The target was a histidine phosphatase family protein from Oceanospirillaceae.

Target sequence: MNLRSKLIDLFRHGAPGLTGVYLGHTDCPLSVDGRLAAAGAVSVQNHWDLIVSSPLMRCFETAQWLADRTGKELLVLPELKEFNFGSWDGRSFEEVYASDKKQADRFWADPQNAPPPGGETIEEFRLRVNKGLKELLDHPAVNPLVITHGGVIRMLTAEILGVDVERWSQIKVDYSHFTQLRFDYDGEQCWPQLISSNIKHPQTSPA

Starting antibody Fv, with heavy (HC) and light (LC) chains each numbered sequentially: VH: QVQLVQSGAEVKKPGASVKVSCKAFGYTFTNYTIHWVRQAPGQGLEWVGWIVIKYGITNYAQKFQGRVTMTRDTSISTAYMELSRLRSDDTAVYYCARSSFNSGRFDIWGQGTMVTVSS VL: DIQMTQSPSSVSASVGDRVTIACRASESVLNDVNWYQQRPGKAPQLLIYADEPAQSGVPSRFSGSGSGTDFTLTINSLQPEDFATYYCQQYLLTPFTFGGGTKLEIK

The two are predicted to dock like this:
């Protein structure tokens, strides 16, 4: 049994065109400045052997552009979409708070037990994202770049560290920043490690 | 011989719909994106949208959002563009064009399909 | 949307002349600009990918240059077969917008 290693660079998409809005499954593109910042961040390095993307446009446009620029394989994983906010999706924080204050307060106090109306539970989100991670770990690439969302990166980081859901917000994940996770595995068991969190310039080759 | 072959010319009345086909030959259809670009008579090129064949991901120019639908059938290597609620200013040649998953390089174009909208 | 402003809209020139076509983006597009040639009655053809020839069959007299917001296509020794309309296109952000076109007429 050979132990295999994978260093995964998680990248949060650039700033979206809409601000102050619940952006889960709502397909919102990047702002122009957000697109330029994301392009700048991912074009500094060329060490990745696979580009992986959420299908949502705020991730996919950068991933497709980078794949074109570098000639690298592009893999789209729907499981890496942002948390589904249900009826709140696409609505401003102010609008939701005015119309659904009690449910909003319950969600932020106890997200595990009070999902947004029509949204997904935290457990459904966790299972979905881990299914996407398993598919990625089964891929032969050893250093993929994963262009995804703040909630996904927070959940994966929290899971590795054993951080409860009510503390996920303590993990800072800025637009156009990297978080690096290492996975050592033998096909049955997996030993994850947080290598870096919320950095502008990921570590590349050993130096 | 890599090529894209489009369906024939269409004449429609205002308010109708049109569905243009684009059949791919000589390459692995699912490895590429199909873009749709139109050109009104005597005018320039206007990007309508794209469909990433492997994943079915679509993106439409805002001007066409709500009126255009792009689909594909991978079993017959064919992409489709359907434009509804036609108006006279939709009269144009509609091209399909291929790019790799890498967007922006339209290296192979179909021959074009003339869509005429007149009362 | 990023607008691509192309000038001139038409040019009349003689065989052997040097012709320059300009394209300006409303926002920086890095170097993500392509050039297409469209002959009368034909589909467009990709001529320049970013600042390089799209393929080895493109004559060396065609060159593209620029970055940021200002881009040019240059034809250094105009030939009779260069009669066509030329379009710039940005591909940084969707919608992928084209310039208005430059019709090149050979005297």
């Amino acid at each position: 049994m050979n132990l295999r290693s994978k260093l995964i660079d998680l990248f949060r998409h650039g700033a979206p065109g809409l601000t102050g809005v619940y952006l889960g499954h709502t397909d919102c593109p990047l702002s122009v400045d957000g697109r330029l910042a994301a392009a700048g961040a991912v074009s500094v390095q060329n060490h990745w052997d696979l580009i992986v993307s959420s299908p949502l446009m705020r991730c996919f446009e950068t991933a497709q552009w980078l794949a074109d620029r570098t000639g690298k394989e592009l893999l789209v994983l729907p499981e890496l979409k942002e948390f589904n906010f249900g009826s709140w999706d696409g609505r401003s924080f102010e609008e939701v708070y005015a119309s659904d204050k009690k449910q909003a307060d319950r969600f932020w106090a106890d997200p595990q037990n009070a999902p947004p109306p029509g949204g997904e539970t935290i457990e459904e989100f966790r299972l979905r994202v881990n299914k996407g991670l398993k598919e990625l770990l089964d891929h032969p690439a050893v250093n993929p770049l994963v262009i995804t969302h703040g909630g996904v990166i927070r959940m994966l980081t929290a899971e590795i560290l054993g951080v409860d859901v009510e503390r996920w917000s303590q993990i800072k994940v800025d637009y156009s920043h990297f978080t690096q996770l290492r996975f050592d595995y033998d096909g049955e068991q997996c030993w994850p490690q947080l290598i870096s969190s919320n950095i502008k310039h990921p570590q590349t080759s050993p130096a | 011989q890599v090529q894209l072959v489009q369906s024939g010319a269409e004449v429609k009345k205002p308010g109708a719909s049109v569905k243009v086909s684009c059949k791919a030959f000589g390459y692995t259809f699912t490895n590429y994106t199909i873009h749709w670009v139109r050109q009104a008579p005597g005018q320039g090129l206007e990007w309508v949208g794209w469909i990433v064949i492997k994943y079915g991901i679509t993106n439409y120019a805002q001007k066409f959002q709500g009126r255009v639908t792009m689909t594909r059938d991978t079993s017959i290597s064919t992409a489709y563009m359907e434009l509804s609620r036609l108006r006279s200013d939709d009269t144009a040649v509609y091209y399909c064009a291929r790019s790799s998953f890498n967007s922006g390089r339209f290296d192979i174009w179909g021959q074009g399909t003339m869509v005429t909208v007149s009362s | 949307d990023i607008q691509m402003t192309q000038s001139p809209s038409s040019v009349s020139a003689s065989v052997g002349d040097r012709v320059t076509i300009a394209c300006r983006a409303s926002e920086s597009v890095l170097n993500d600009v392509n050039w297409y040639q469209q002959r009368p009655g034909k589909a467009p053809q990709l001529l320049i990918y970013a600042d390089e020839p799209a393929q080895s069959g493109v004559p060396s007299r065609f060159s593209g240059s620029g970055s940021g917001t200002d881009f040019t296509l240059t034809i250094n020794s105009l030939q009779p077969e260069d009669f066509a309309t030329y379009y710039c296109q940005q591909y940084l952000l969707t919608p992928f917008t084209f310039g208005g076109g430059t019709k090149l007429e050979i005297k």

All structures and binding outcomes were computed predictions, not measurements.

The first candidate carried HC S103D, at a CDR-H3 serine that grazed target Q64 and D68. Its predicted effect on binding was strongly unfavorable. The complex could not be modelled reliably, but a carboxylate close to target D68 may have been repelled.

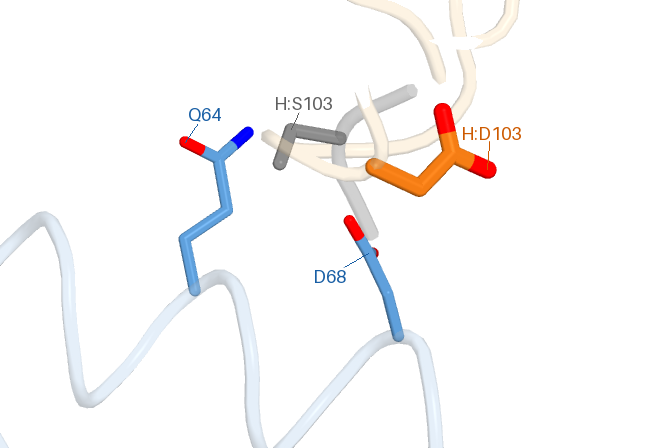
HC S103D beside target Q64 and D68, with the old side chain gray, the new one orange and target residues blue. Each close-up shows one of several predicted models, with close polar atoms joined by dashes; a bond that most other predictions lack is treated as absent in the text.

HC N102K replaced a CDR-H3 asparagine in marginal contact with target Q64. The variant outperformed the starting design in predicted binding and became the current lead. The lysine only brushed target D68 and R69, so the gain may have reflected attraction to the acidic D68 more than close packing.

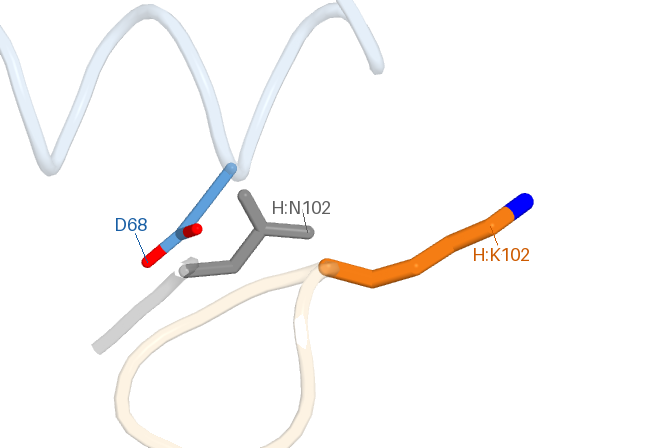
HC N102K near target D68, with the earlier binder superimposed on the new pose.

HC S100R was combined with LC L92E. The serine lay at the edge of target D68, while the leucine rested against target R35 and L36 and hydrogen-bonded to R35 through its backbone. There was reason to expect much weaker binding than with the current lead. No dependable structure emerged, and neither substitution could be blamed separately.

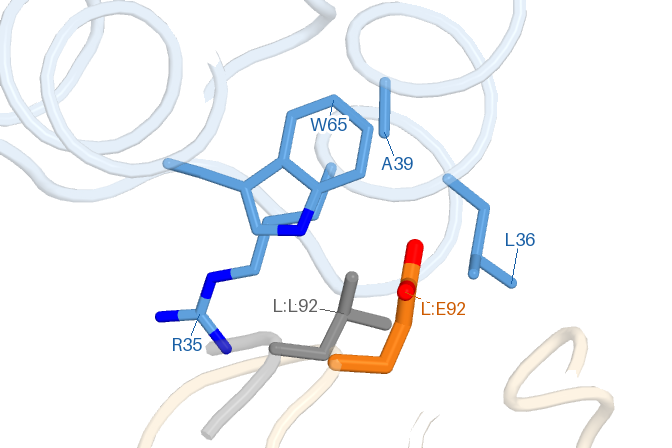
LC L92E with target R35, L36, A39 and W65.

HC Y55W altered a CDR-H2 tyrosine that lay against target V76 and hydrogen-bonded to its backbone. This candidate was predicted to bind less readily than the current lead. Tryptophan contacted target F60, L74 and V76, and the HC K102 backbone gained a hydrogen bond to target D68. These additions apparently did not repay the loss of the tyrosine's bond to the target strand.

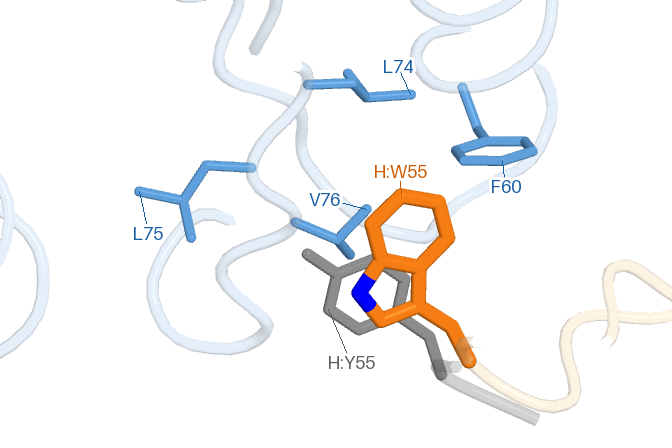
HC Y55W with target F60, L74, L75 and V76.

LC L93M changed a CDR-L3 leucine seated against target V32 and R35. The computed effect on binding was strongly favorable, and the candidate became the current lead. Methionine touched the same residues, so new partners did not explain the gain. Its longer, flexible, unbranched side chain may have fitted this helical surface better.

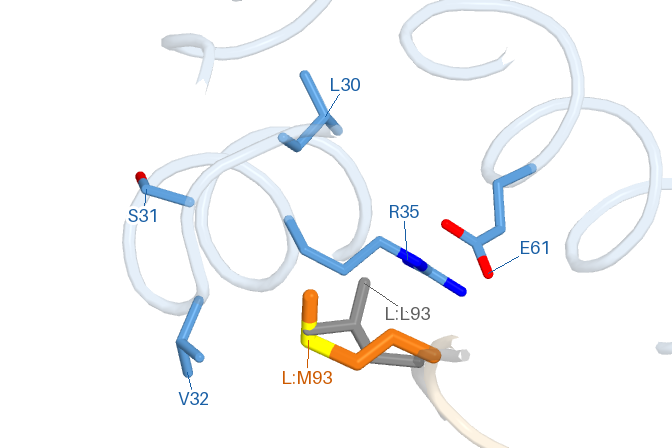
LC L93M with target L30, S31, V32, R35 and E61.

HC I57L exchanged a CDR-H2 isoleucine that contacted target P55, F60 and V76. Predicted binding paralleled that of the current lead, which was retained. Leucine kept target P55 and F60 but lost V76, suggesting that this hydrophobic patch accepted either branching pattern.

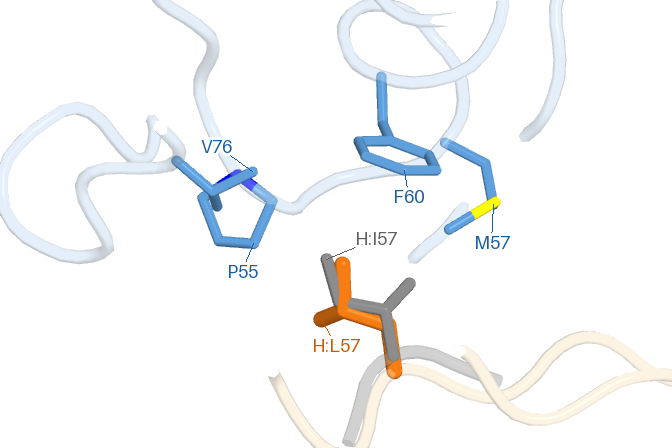
HC I57L with target P55, M57, F60 and V76.

LC M93V shortened the newly introduced side chain lying on target V32 and R35. Binding was expected to be much weaker than that of the current lead. Valine reached only R35, although LC I2 picked up target V32. Packing was also lost between LC L30 and target W65, and between LC T94 and target E61. A short, beta-branched residue probably could not span the site as leucine and methionine had.

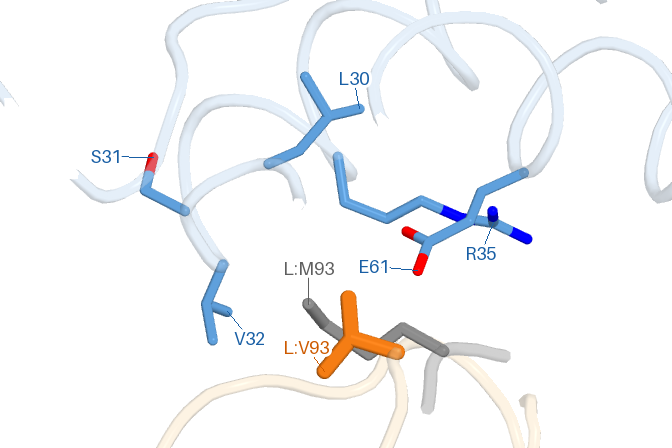
LC M93V with target L30, S31, V32, R35 and E61.

The next candidate paired LC D32I with LC M93V, replacing an aspartate hydrogen-bonded to target W65 and the methionine on target V32 and R35. It was predicted to bind far less readily than the current lead and yielded no trustworthy pose. Because the valine alone had already been very costly, the effect of the isoleucine remained unresolved.

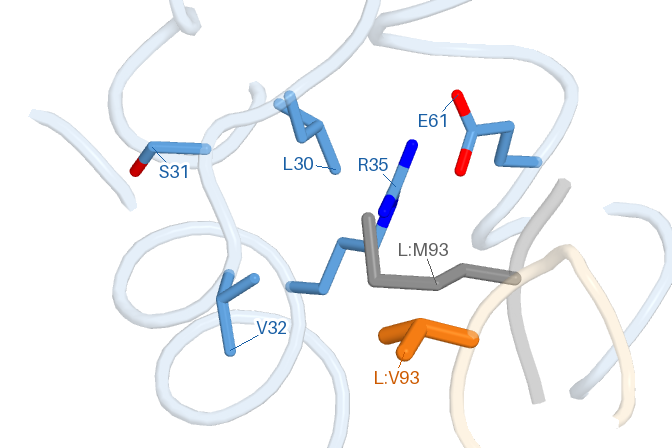
LC M93V, one of the paired substitutions, with target L30, S31, V32, R35 and E61.

LC L30Q placed an amide where a CDR-L1 leucine had leaned on target W65. Relative to the current lead, the prediction was strongly unfavorable. Glutamine made only glancing contact with target L36 and W65, probably because a polar group was a poor match for this nonpolar surface.

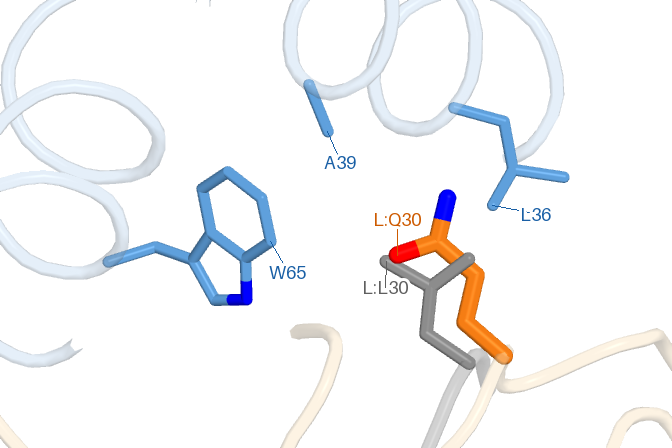
LC L30Q with target L36, A39 and W65.

LC L92W enlarged the CDR-L3 leucine that engaged target R35 through packing and a backbone hydrogen bond. In modelled binding, the variant underperformed the current lead by a wide margin. Tryptophan kept both interactions and added target L36, A39 and W65, but LC L30 lost its contact with W65, and LC T94 lost its hydrogen bonds to target E61. The bulky ring seemed to gain its contacts by displacing its neighbors.

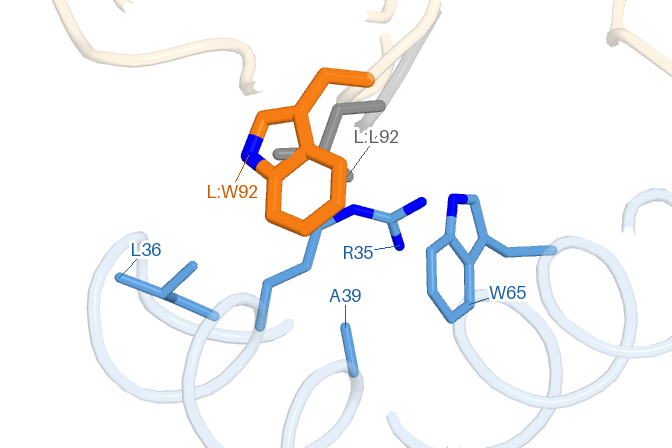
LC L92W with target R35, L36, A39 and W65.

HC S103N changed a serine whose backbone, in the current lead, hydrogen-bonded to target D68. Binding was expected to be neither stronger nor weaker, and the substitution was not kept. The backbone bond persisted, although LC L30 lost its packing against target W65. Tolerance of asparagine suggested that the similarly sized aspartate had been penalized for its charge.

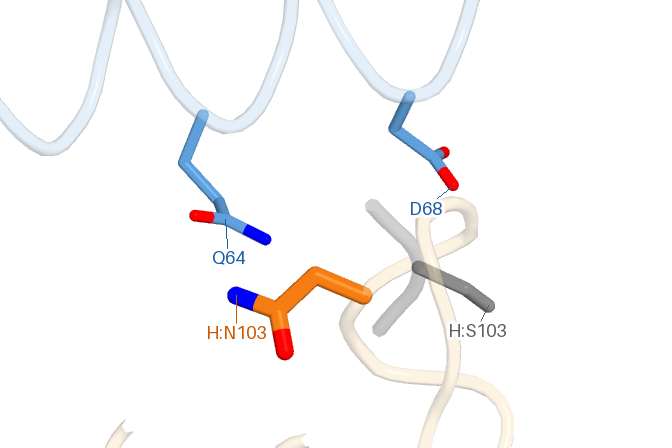
HC S103N with target Q64 and D68.

HC G104N and LC N31D were introduced together, at residues that only skimmed target D68 and R69, respectively. The candidate was predicted to bind more readily and became the current lead. HC N104 hydrogen-bonded to target Q64, and LC D31 formed a salt bridge with target R69. HC K102 also settled against target L74, and LC I2 against target V32. Both new polar interactions plausibly helped, but their contributions were not separated.

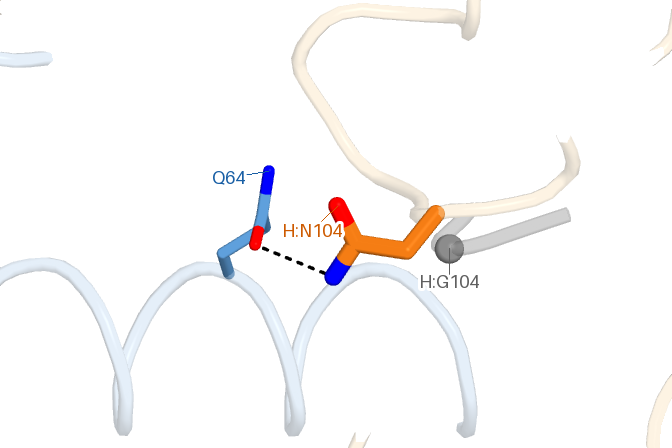
HC G104N with target Q64.

HC V52T introduced a hydroxyl at a CDR-H2 valine abutting target F60. The predicted effect was unfavorable relative to the current lead. Threonine still met F60, HC F101 gained contacts with target F60 and V76, and HC K102 hydrogen-bonded to the backbone of target G71. However, HC W50 lost target Q64, and LC I2 lost target V32. Partly burying a polar group beside an aromatic ring may have been the main cost.

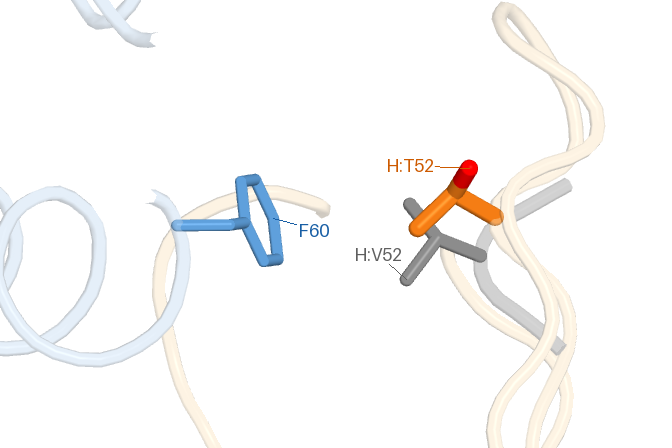
HC V52T with target F60.

HC I57L was then paired with LC T94A. The isoleucine touched target P55, F60 and V76, and the threonine hydrogen-bonded to target E61 through both backbone and side chain. Computed binding roughly matched that of the current lead, and neither substitution was adopted. Leucine again lost V76, while alanine kept the backbone bond to E61, suggesting that the threonine hydroxyl was dispensable.

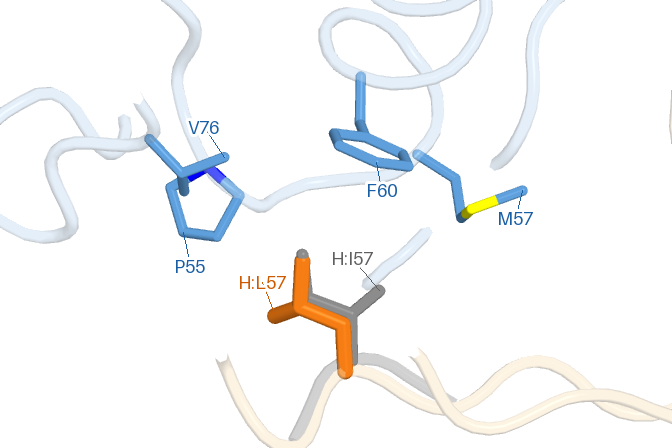
HC I57L, one of the paired substitutions, with target P55, M57, F60 and V76.

HC S103P replaced the serine that now lay loosely against target Q64 and D68. There was reason to expect far weaker binding than with the current lead. Proline scarcely reached D68, though HC N104 gained packing there. HC F101 lost its backbone hydrogen bond to target Q64, and HC K102 lost both its contact with target A67 and its bond to the target K72 backbone. Proline's constrained backbone probably distorted the loop.

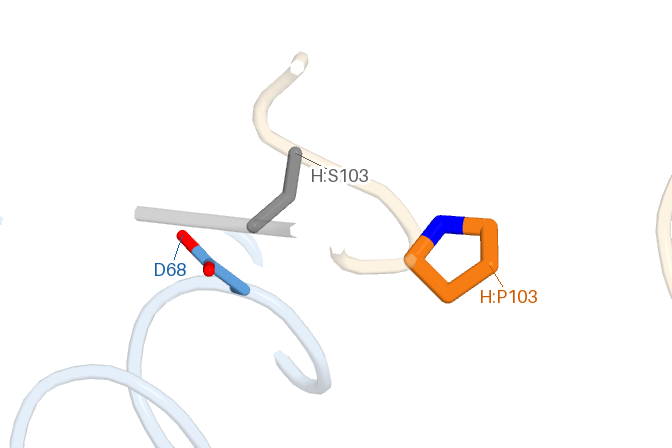
HC S103P near target D68, with the earlier binder superimposed on the new pose.

HC N104G was combined with LC L30F, replacing the asparagine bonded to target Q64 and the leucine resting on target L36 and W65. This candidate was predicted to bind far less readily than the current lead. Glycine made no consistent contact, while phenylalanine lay against target A39 and W65, and LC L92 also reached W65. HC K102 lost its interactions with target K72 and L74, and LC I2 lost target V32. A looser CDR-H3, crowding by the aromatic ring, or both could have been responsible.

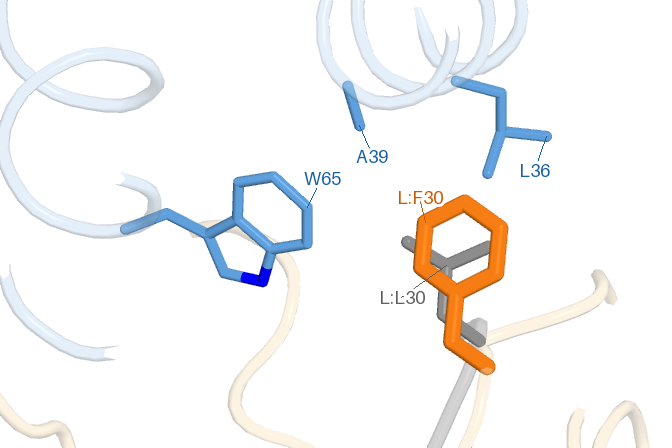
LC L30F with target L36, A39 and W65.

The best design overall carried HC N102K, HC G104N, LC N31D and LC L93M. Its predicted binding was far better than that of the starting antibody, and its interface was modelled with confidence.

Final sequence: VH: QVQLVQSGAEVKKPGASVKVSCKAFGYTFTNYTIHWVRQAPGQGLEWVGWIVIKYGITNYAQKFQGRVTMTRDTSISTAYMELSRLRSDDTAVYYCARSSFKSNRFDIWGQGTMVTVSS VL: DIQMTQSPSSVSASVGDRVTIACRASESVLDDVNWYQQRPGKAPQLLIYADEPAQSGVPSRFSGSGSGTDFTLTINSLQPEDFATYYCQQYLMTPFTFGGGTKLEIK

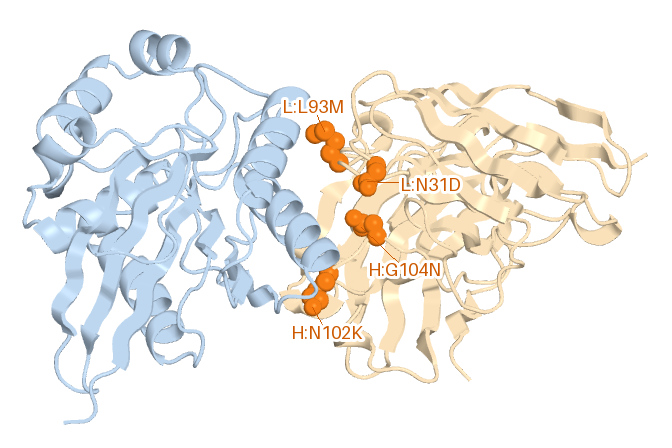
The final complex, with the target pale blue, the binder pale orange and side chains that differ from the start shown as orange spheres.

Overall, the predictions favored a binder that covered two largely hydrophobic regions and matched the polar helix face between them. Around target V32, R35, L36 and W65, they favored medium-sized nonpolar side chains: methionine at LC 93, which gave the largest gain, and leucine at LC 30 and LC 92. Around target P55, M57, F60 and V76, they favored valine at HC 52, isoleucine or leucine at HC 57, and a tyrosine at HC 55 able to bond to the strand backbone. HC W50 also covered this region but was never varied.

Along the helix bearing target E61, Q64, D68 and R69, the preferred design had lysine at HC 102 and the combination of asparagine at HC 104 with aspartate at LC 31. A small, neutral, polar residue suited HC 103, and the backbone hydrogen bond appeared sufficient at LC 94. The predictions disfavored aspartate or proline at HC 103, polar replacements at LC 30 and HC 52, valine at LC 93, and tryptophan at HC 55 or LC 92, even though the larger ring touched more of the target.